User: Which surface of the bacterial aminoacrylate peracid reductase RutC does this antibody Fv cover?

Target: MPKEYINPPGLSKSGYYTRILSITRPSKLIYIAGQVPSDENGKPVHVGDIRSQFIAVLDALTVQLQAAGATWDDVVFRRAYAVDVPAFVEHCVRDETFPAPWSREHPSPSTLIGVTALANPSFLIELEIAAVIGD

Starting Fv: VH: QVQLVQSGAEVKKPGASVKVSCKASGYTSPIYAINWMRQAPGQGLEWMGWIYNINGKTKYADKFQGRVTFTLDTSISTAYMELSRLRSDDTAVYYCARLDFYDESLDYWGQGTLVTVSS VL: DVVMTQSPLSLPVTLGQPASISCRSSQSLLKGDGYTFLHWYLQKPGQSPQLLIYKVSNRASGVPDRFSGSGSGTDFTLKISRVEAEDVGVYYCMQSTKGPITFGQGTKLEIK

The two are predicted to dock like this:
């Protein structure tokens, strides 16, 4: 399954995403529902703490990737929904110590969207991902 | 309960290498880093670096760059530290500890591994 | 690198009396809004270090309430309200706010 990571000349680069990911002959497409920072009972965790909330979201996505037989290297798209985009960028994107599970050399394409609210007012961040596996 | 269990004490000659293991067991967060520290006899704690469990990324302290290698076998939840070209001043107790990313604290420590380098 | 300086390095104390250990960093440990990753560890004789206080003032699980942490910026303090025999050991502050992780020199607490 060939993967091509493309940043065309004349457009800016970022360590957080690649502009284009082209995939040839995929075998399995995996779509994982958007994750919010909740415990096993759906109760919000780390209320008021965007950094810890995003770690909780990434922990949950790691479990779901494993259940689907995938790893973070198989992720081909990420979409983030944040209530406070500047806070999210400062603590979770620009912070080099943040434990992002994806490659900085070959990151997937990504979209970051500011929203007024998520399903519970205590959720500051939600992340959805798609993954692709080859034979 | 999280436990970190290290391999046993080792005696090495100068110029040799040593490989210390650190096996994690119990309930753990899926994202963490294993940090390595050492403590020479009568001395304080010295950070050597870390390995990130989810992608194998490493960071080495400048002092050890080029002599130390961290590896991870996720199938058995075991981290390894290999220190090469040993000198007598590498005699120390070597510790692994888990960095919890929520608090950025070393919340669980291994029991330590004494490495003695004698001529 | 952030240099962590502890004072005193040796702390003899009478049982039942208070004790205080200072930790000073060469740079501010404030990271963004409200994040200060300054921690305290106790290494009892013959044992591995164990987490005592995390993020300045939070006691780790099982740590008695006679231990408290405080401070901000570059100046941090660990206090023991009433020293007990089991409190003997070497106390280390550690910062993880800025890479690389650095430890203080240690403060050896002894019963006199």
């Amino acid at each position: 399954m060939p993967k091509e990571y493309i940043n065309p000349p004349g457009l800016s680069k970022s360590g957080y995403y690649t502009r284009i990911l082209s995939i040839t002959r995929p075998s399995k497409l995996i779509y994982i529902a958007g994750q919010v920072p909740s415990d096993e009972n759906g109760k919000p965790v780390h209320v008021g703490d965007i950094r810890s909330q995003f770690i909780a979201v990434l922990d949950a996505l790691t479990v779901q990737l494993q259940a689907a037989g995938a790893t973070w290297d198989d992720v081909v798209f990420r979409r983030a929904y944040a209530v406070d985009v500047p806070a999210f960028v400062e603590h979770c994107v620009r912070d080099e110590t943040f434990p992002a599970p994806w490659s900085r050399e070959h990151p997937s394409p990504s979209t970051l969207i500011g929203v007024t609210a998520l399903a519970n007012p205590s959720f500051l961040i939600e992340l959805e991902i798609a993954a692709v596996i080859g034979d | 309960q999280v436990q970190l269990v290290q391999s046993g004490a080792e005696v090495k000659k100068p110029g040799a290498s040593v490989k210390v293991s650190c096996k994690a067991s119990g309930y753990t967060s899926p994202i963490y880093a294993i940090n390595w520290m050492r403590q020479a006899p009568g001395q304080g704690l010295e950070w050597m670096g870390w390995i990130y469990n989810i992608n194998g990324k490493t960071k080495y302290a400048d002092k050890f760059q080029g002599r130390v290698t961290f590896t991870l076998d996720t199938s058995i939840s075991t981290a390894y530290m290999e220190l090469s070209r040993l000198r007598s001043d590498d005699t120390a107790v070597y510790y692994c500890a888990r960095l919890d990313f929520y608090d950025e604290s070393l919340d669980y420590w291994g029991q330590g591994t004494l490495v003695t380098v004698s001529s | 690198d952030v240099v962590m300086t502890q004072s005193p390095l040796s702390l003899p104390v009478t049982l039942g009396q208070p004790a205080s250990i200072s930790c000073r960093s060469s740079q501010s440990l404030l990271k963004g809004d409200g994040y200060t990753f300054l921690h305290w560890y106790l290494q009892k004789p013959g044992q591995s270090p164990q987490l005592l206080i995390y993020k300045v003032s939070n006691r780790a699980s099982g740590v008695p309430d006679r231990f408290s942490g405080s401070g901000s910026g570059t100046d941090f303090t660990l206090k023991i309200s009433r020293v007990e025999a089991e409190d003997v050991g070497v106390y280390y502050c550690m910062q993880s706010t800025k890479g690389p992780i650095t430890f203080g020199q240690g403060t050896k607490l002894e019963i006199k």

Advisor: It covers the helix running through R51, I55 and D59, and the neighboring loop around P99. All structures and binding outcomes here come from computation, not measurement. Binder residues carry H: or L: for the heavy or light chain, numbered sequentially along each; target residues have no prefix.

User: H:Y52 touches P99 and A100 and hydrogen-bonds to the P99 backbone. Predict the consequence of Y to H at position H:52 for target engagement.

Advisor: Probably much stronger engagement. Histidine keeps the hydrogen bond and sits against P99 and P101, while H:I31 reaches P101 and H:N55 bonds to the A100 backbone. The smaller ring may let its neighbors settle closer. This mutant becomes the template, the best design so far, on which mutations are built.

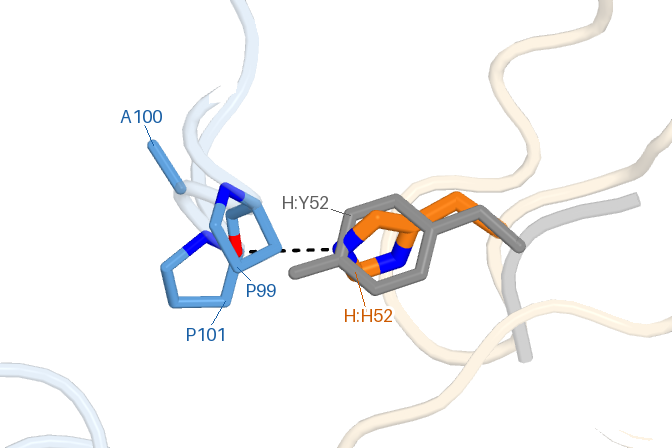
Y to H at position H:52, old side chain gray and new orange, with target P99, A100 and P101 in blue. Dashes in these pictures mark polar contacts in a single prediction; the text counts only contacts that most of the models share.

User: H:I31 rests against L58 and P101. Would the Fv bind better or worse after I to H at position H:31?

Advisor: Far worse, by prediction, with no reliable placement on the target. A polar ring may suit this nonpolar spot poorly.

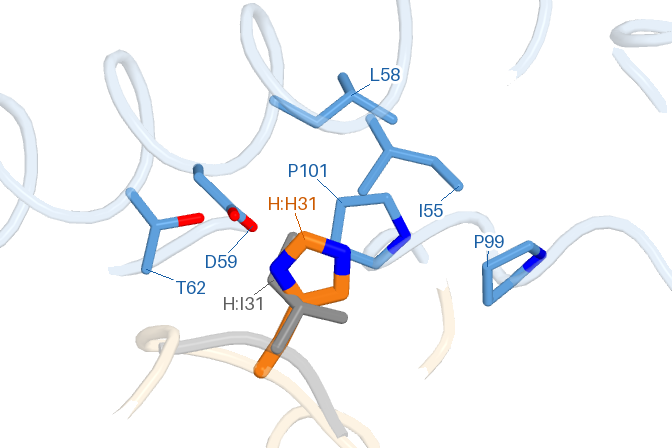
I to H at position H:31, near L58, D59 and P101.

User: L:D33 touches H91 and lies near the like-charged D95. Does D to E at position L:33 weaken or strengthen binding?

Advisor: Neither; predicted binding is steady, so aspartate stays. Glutamate only grazes H91, while L:Y35 picks up that contact, perhaps compensating.

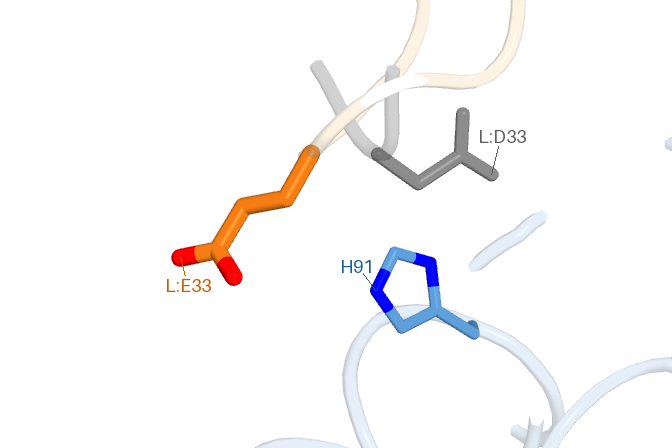
D to E at position L:33, beside H91.

User: H:Y102 lies against H46, S52 and I55, hydrogen-bonding to R51, D59 and the A56 backbone. What follows from Y to W at position H:102?

Advisor: Probably much weaker engagement, and no dependable pose emerges. Tryptophan lacks the hydroxyl and may be too bulky here.

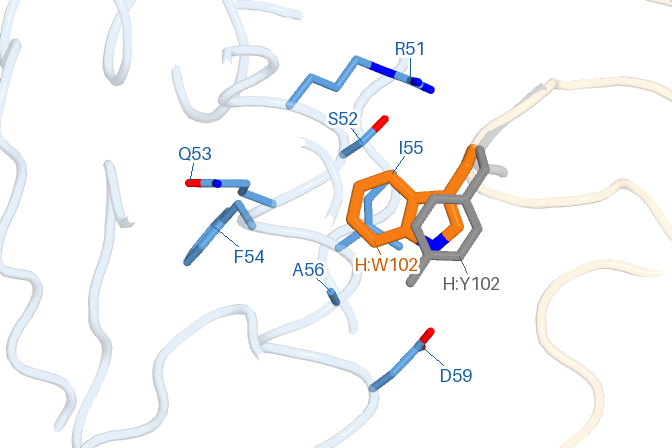
Y to W at position H:102, overlaid on the template's pose near I55, A56 and D59.

User: H:S29 hydrogen-bonds to D59. Is binding better or worse after S to K at position H:29?

Advisor: Neither; it is expected to be similar, and lysine is not kept. Despite its opposite charge, it hardly reaches D59, though the H:I31 backbone gains a bond there.

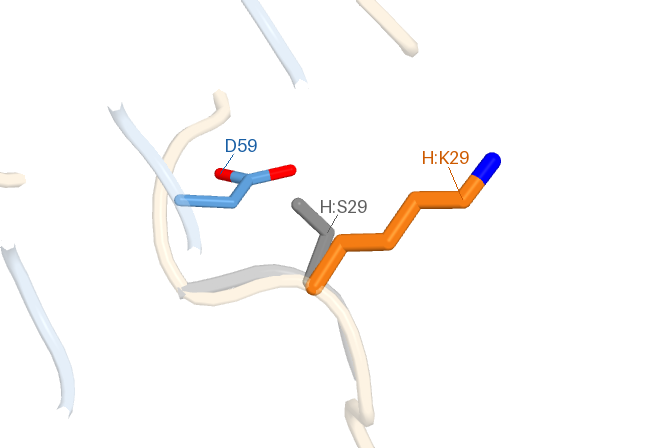
S to K at position H:29, beside D59.

User: Does replacing that same D59 partner by S to P at position H:29 weaken or strengthen binding?

Advisor: It strengthens predicted binding, and proline joins the template. It presses against D59, and the H:I31 backbone bonds to that aspartate. Lysine brought this bond too, so the bond alone cannot explain the gain.

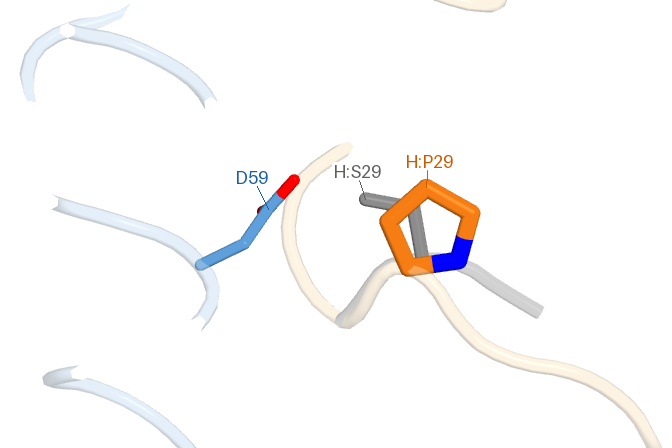
S to P at position H:29, beside D59.

User: With H:P29 now against D59, predict the consequence of P to H at position H:29.

Advisor: Probably no change in engagement, so proline stays. Histidine only brushes D59, suggesting that proline's packing is dispensable.

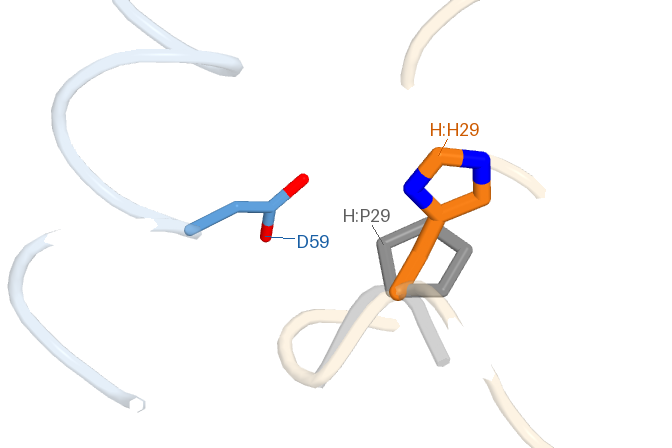
P to H at position H:29, beside D59.

User: H:I31 touches L58 and P101, with its backbone bonded to D59. Better or worse after I to L at position H:31?

Advisor: Worse, as modelled. Leucine keeps those contacts and adds packing against D59 and T62, but H:H52 loses its hold on P99. The different branching may disturb that neighbor.

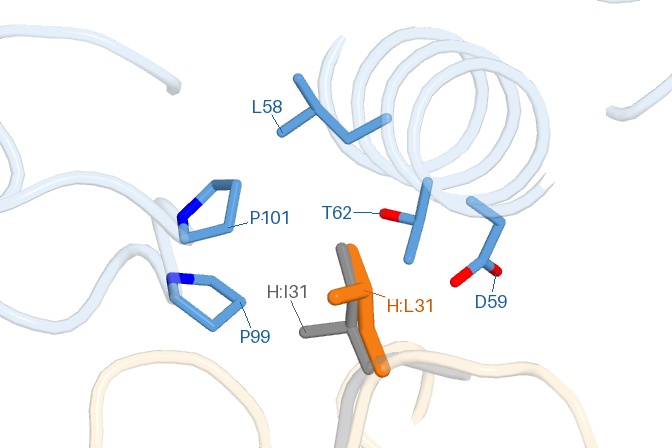
I to L at position H:31, near L58, T62 and P99.

User: H:N55 hydrogen-bonds to the backbone of A100 and W102. Does N to R at position H:55 weaken or strengthen binding?

Advisor: It greatly weakens predicted binding, leaving the pose uncertain. Arginine is probably too long to replace a short amide against the backbone.

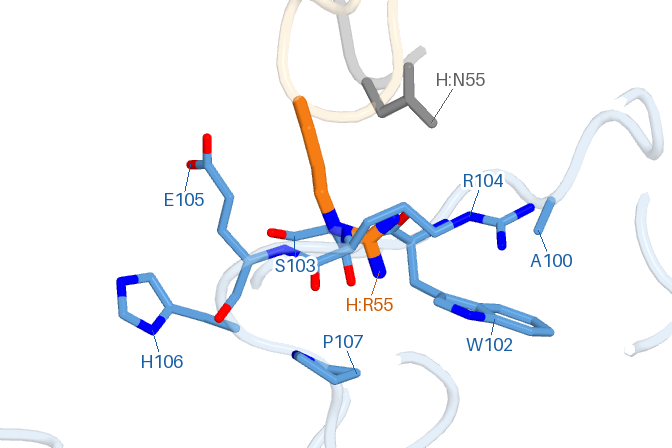
N to R at position H:55, overlaid on the template's pose near A100, W102 and R104.

User: H:Y102 covers H46, S52, I55 and A56, bonding to A56 and D59. Predict the effect of Y to T at position H:102.

Advisor: Probably weaker engagement. Threonine makes only a bond from its backbone to R51, and seems too short to span the helix face.

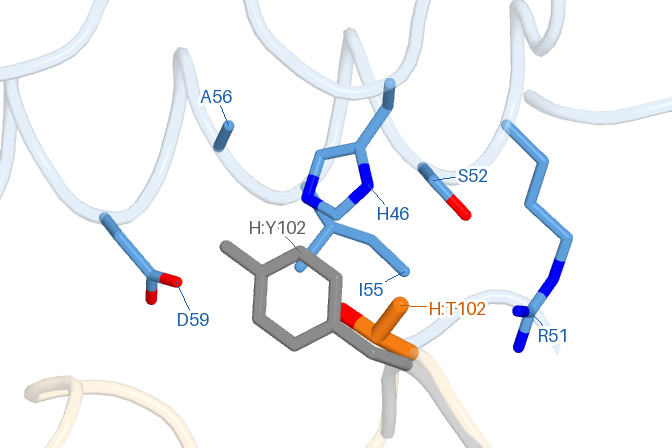
Y to T at position H:102, near R51, I55 and D59.

User: H:F101 leans on P99, and its backbone bonds to R51. Better or worse after F to D at position H:101?

Advisor: Much worse in the prediction, which yields no trustworthy pose. Trading a nonpolar ring for a charge likely sacrifices the packing.

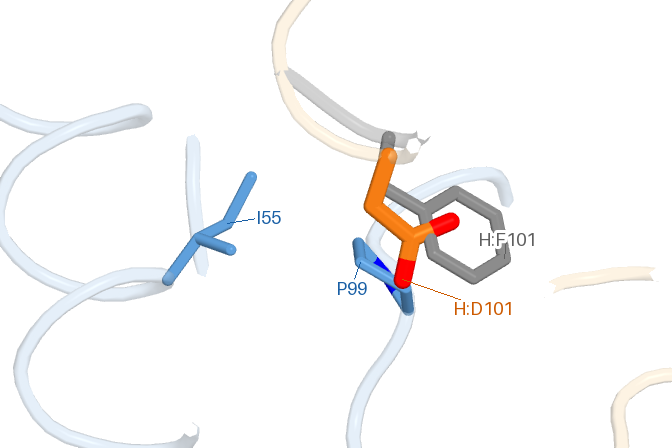
F to D at position H:101, overlaid on the template's pose near I55 and P99.

User: At that same P99 contact, does F to L at position H:101 weaken or strengthen binding?

Advisor: It sharply weakens computed binding, so phenylalanine stays. Leucine retains both contacts and adds I55, while H:Y102 loses its packing against A56. These contacts hardly explain so large a drop; the aromatic shape may matter.

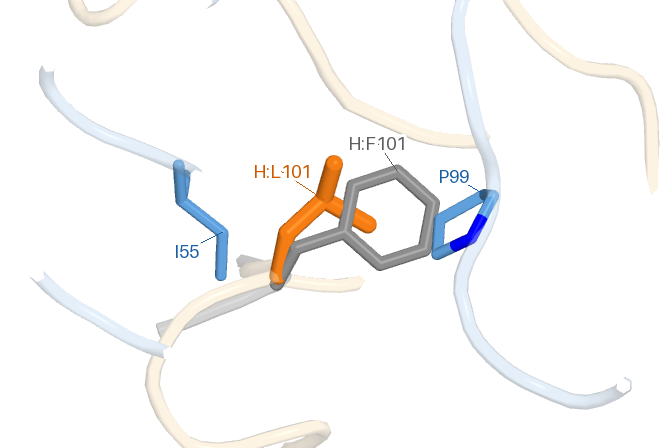
F to L at position H:101, beside I55 and P99.

User: H:I31 still lies against L58 and P101. Predict the consequence of I to N at position H:31.

Advisor: Probably weaker engagement. Asparagine hydrogen-bonds to D59 and T62 but abandons L58 and P101, while H:H52 loses P99 and H:I54 loses W72. Polar bonds apparently cannot replace isoleucine's fit.

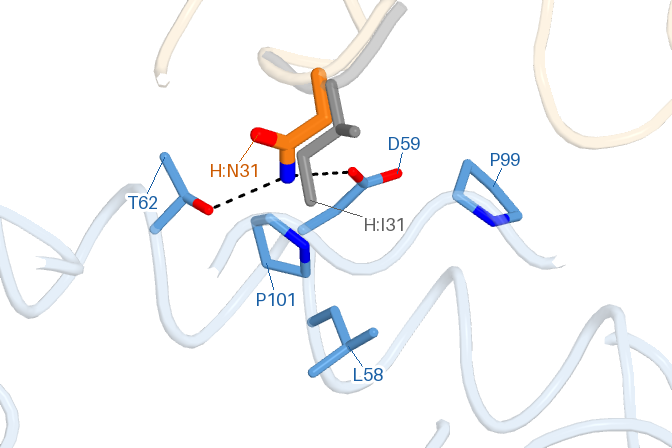
I to N at position H:31, near L58, D59 and T62.

User: H:E104 forms a salt bridge with R51. Better or worse after E to L at position H:104?

Advisor: Better, by prediction, and leucine enters the template. It nestles against R51 and T97, while H:I31 gains P99. Packing may outweigh a salt bridge that must compete with water.

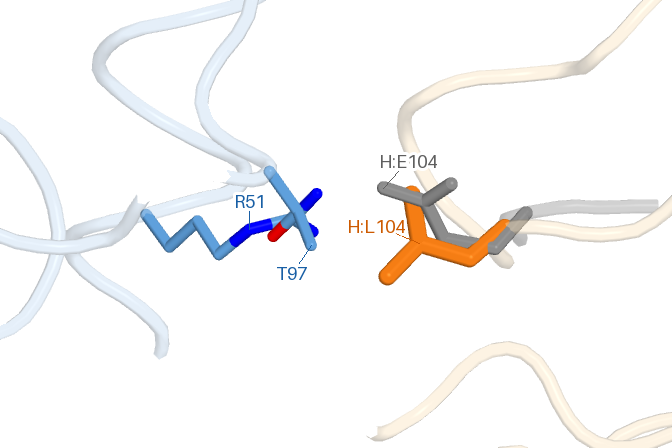
E to L at position H:104, beside R51 and T97.

User: L:G99 only grazes E96. Does G to L at position L:99 weaken or strengthen binding?

Advisor: It strengthens modelled binding and is carried forward. Leucine lies against E96 and T97, its backbone bonds to E96, and H:W50 meets T97, although L:Y35 loses its bond to D49. The side chain probably fills space that glycine leaves empty.

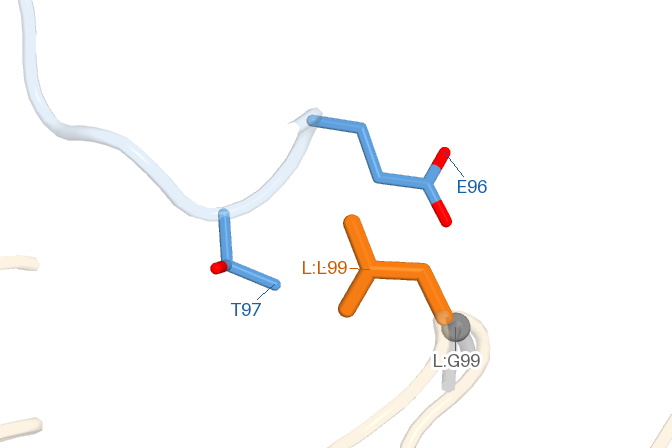
G to L at position L:99, beside E96 and T97.

User: H:Y102 still stretches from H46 across the helix to D59. Predict the effect of Y to L at position H:102.

Advisor: Probably weaker engagement, so tyrosine stays. Leucine keeps H46, R51, S52 and I55 but loses A56 and D59, suggesting that tyrosine's reach and hydroxyl matter.

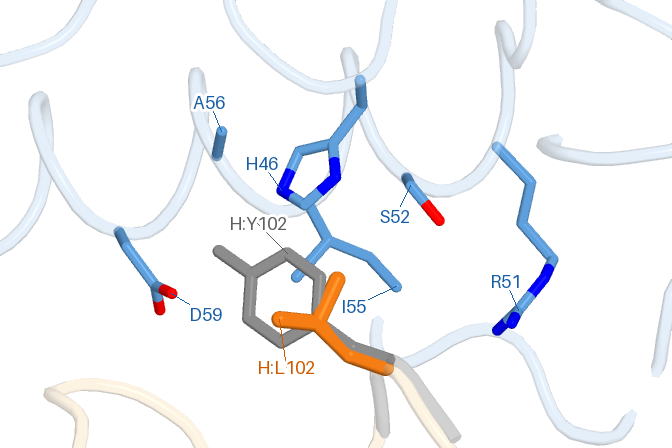
Y to L at position H:102, near H46, I55, A56 and D59.

User: L:G32 makes faint contact with E90 and H91. Better or worse after G to S at position L:32?

Advisor: Neither; predicted binding is similar, and glycine stays. Serine adds a hydrogen bond to E90, perhaps worth little more than the bonds to water it replaces.

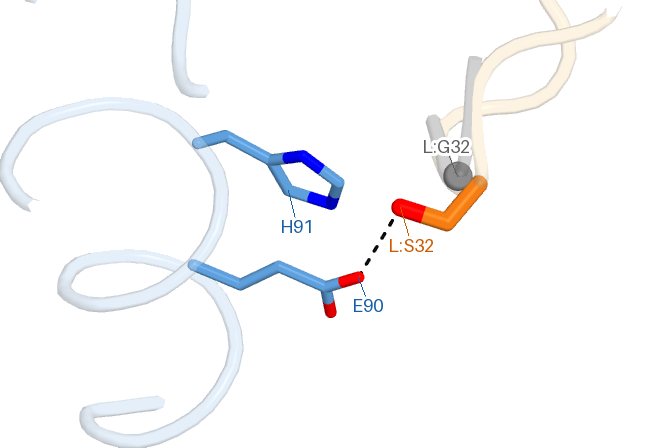
G to S at position L:32, beside E90 and H91.

User: Which design ranks best overall?

Advisor: The template combining S to P at position H:29, Y to H at position H:52, E to L at position H:104 and G to L at position L:99. It is predicted to bind far better than the start, with a confidently modelled interface.

Its sequence: VH: QVQLVQSGAEVKKPGASVKVSCKASGYTPPIYAINWMRQAPGQGLEWMGWIHNINGKTKYADKFQGRVTFTLDTSISTAYMELSRLRSDDTAVYYCARLDFYDLSLDYWGQGTLVTVSS VL: DVVMTQSPLSLPVTLGQPASISCRSSQSLLKGDGYTFLHWYLQKPGQSPQLLIYKVSNRASGVPDRFSGSGSGTDFTLKISRVEAEDVGVYYCMQSTKLPITFGQGTKLEIK

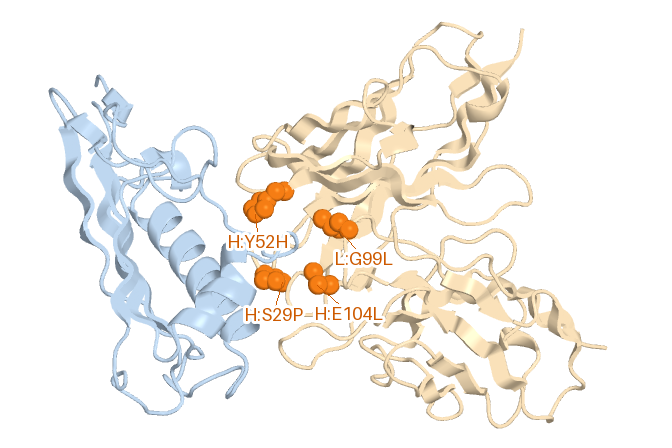
The whole final complex, target pale blue and binder pale orange, with side chains that differ from the start as orange spheres.

User: What does this target want from a binder?

Advisor: The predictions favor tyrosine at H:102 to span the helix and bond to D59, phenylalanine at H:101 against P99, and isoleucine at H:31 bridging L58 and the loop prolines. Along the loop backbone, they favor compact hydrogen-bonding side chains, H:H52 and H:N55. Around T97, they favor nonpolar packing from leucines at H:104 and L:99. Proline or histidine serves at H:29, while L:32 and L:33 tolerate small changes.

They argue against extra bulk at H:55 or H:102, polar replacements at H:31 or H:101, and smaller side chains in place of either aromatic. Even leucine falls short at H:31, H:101 and H:102, so those positions appear to need a particular shape as well as a nonpolar surface.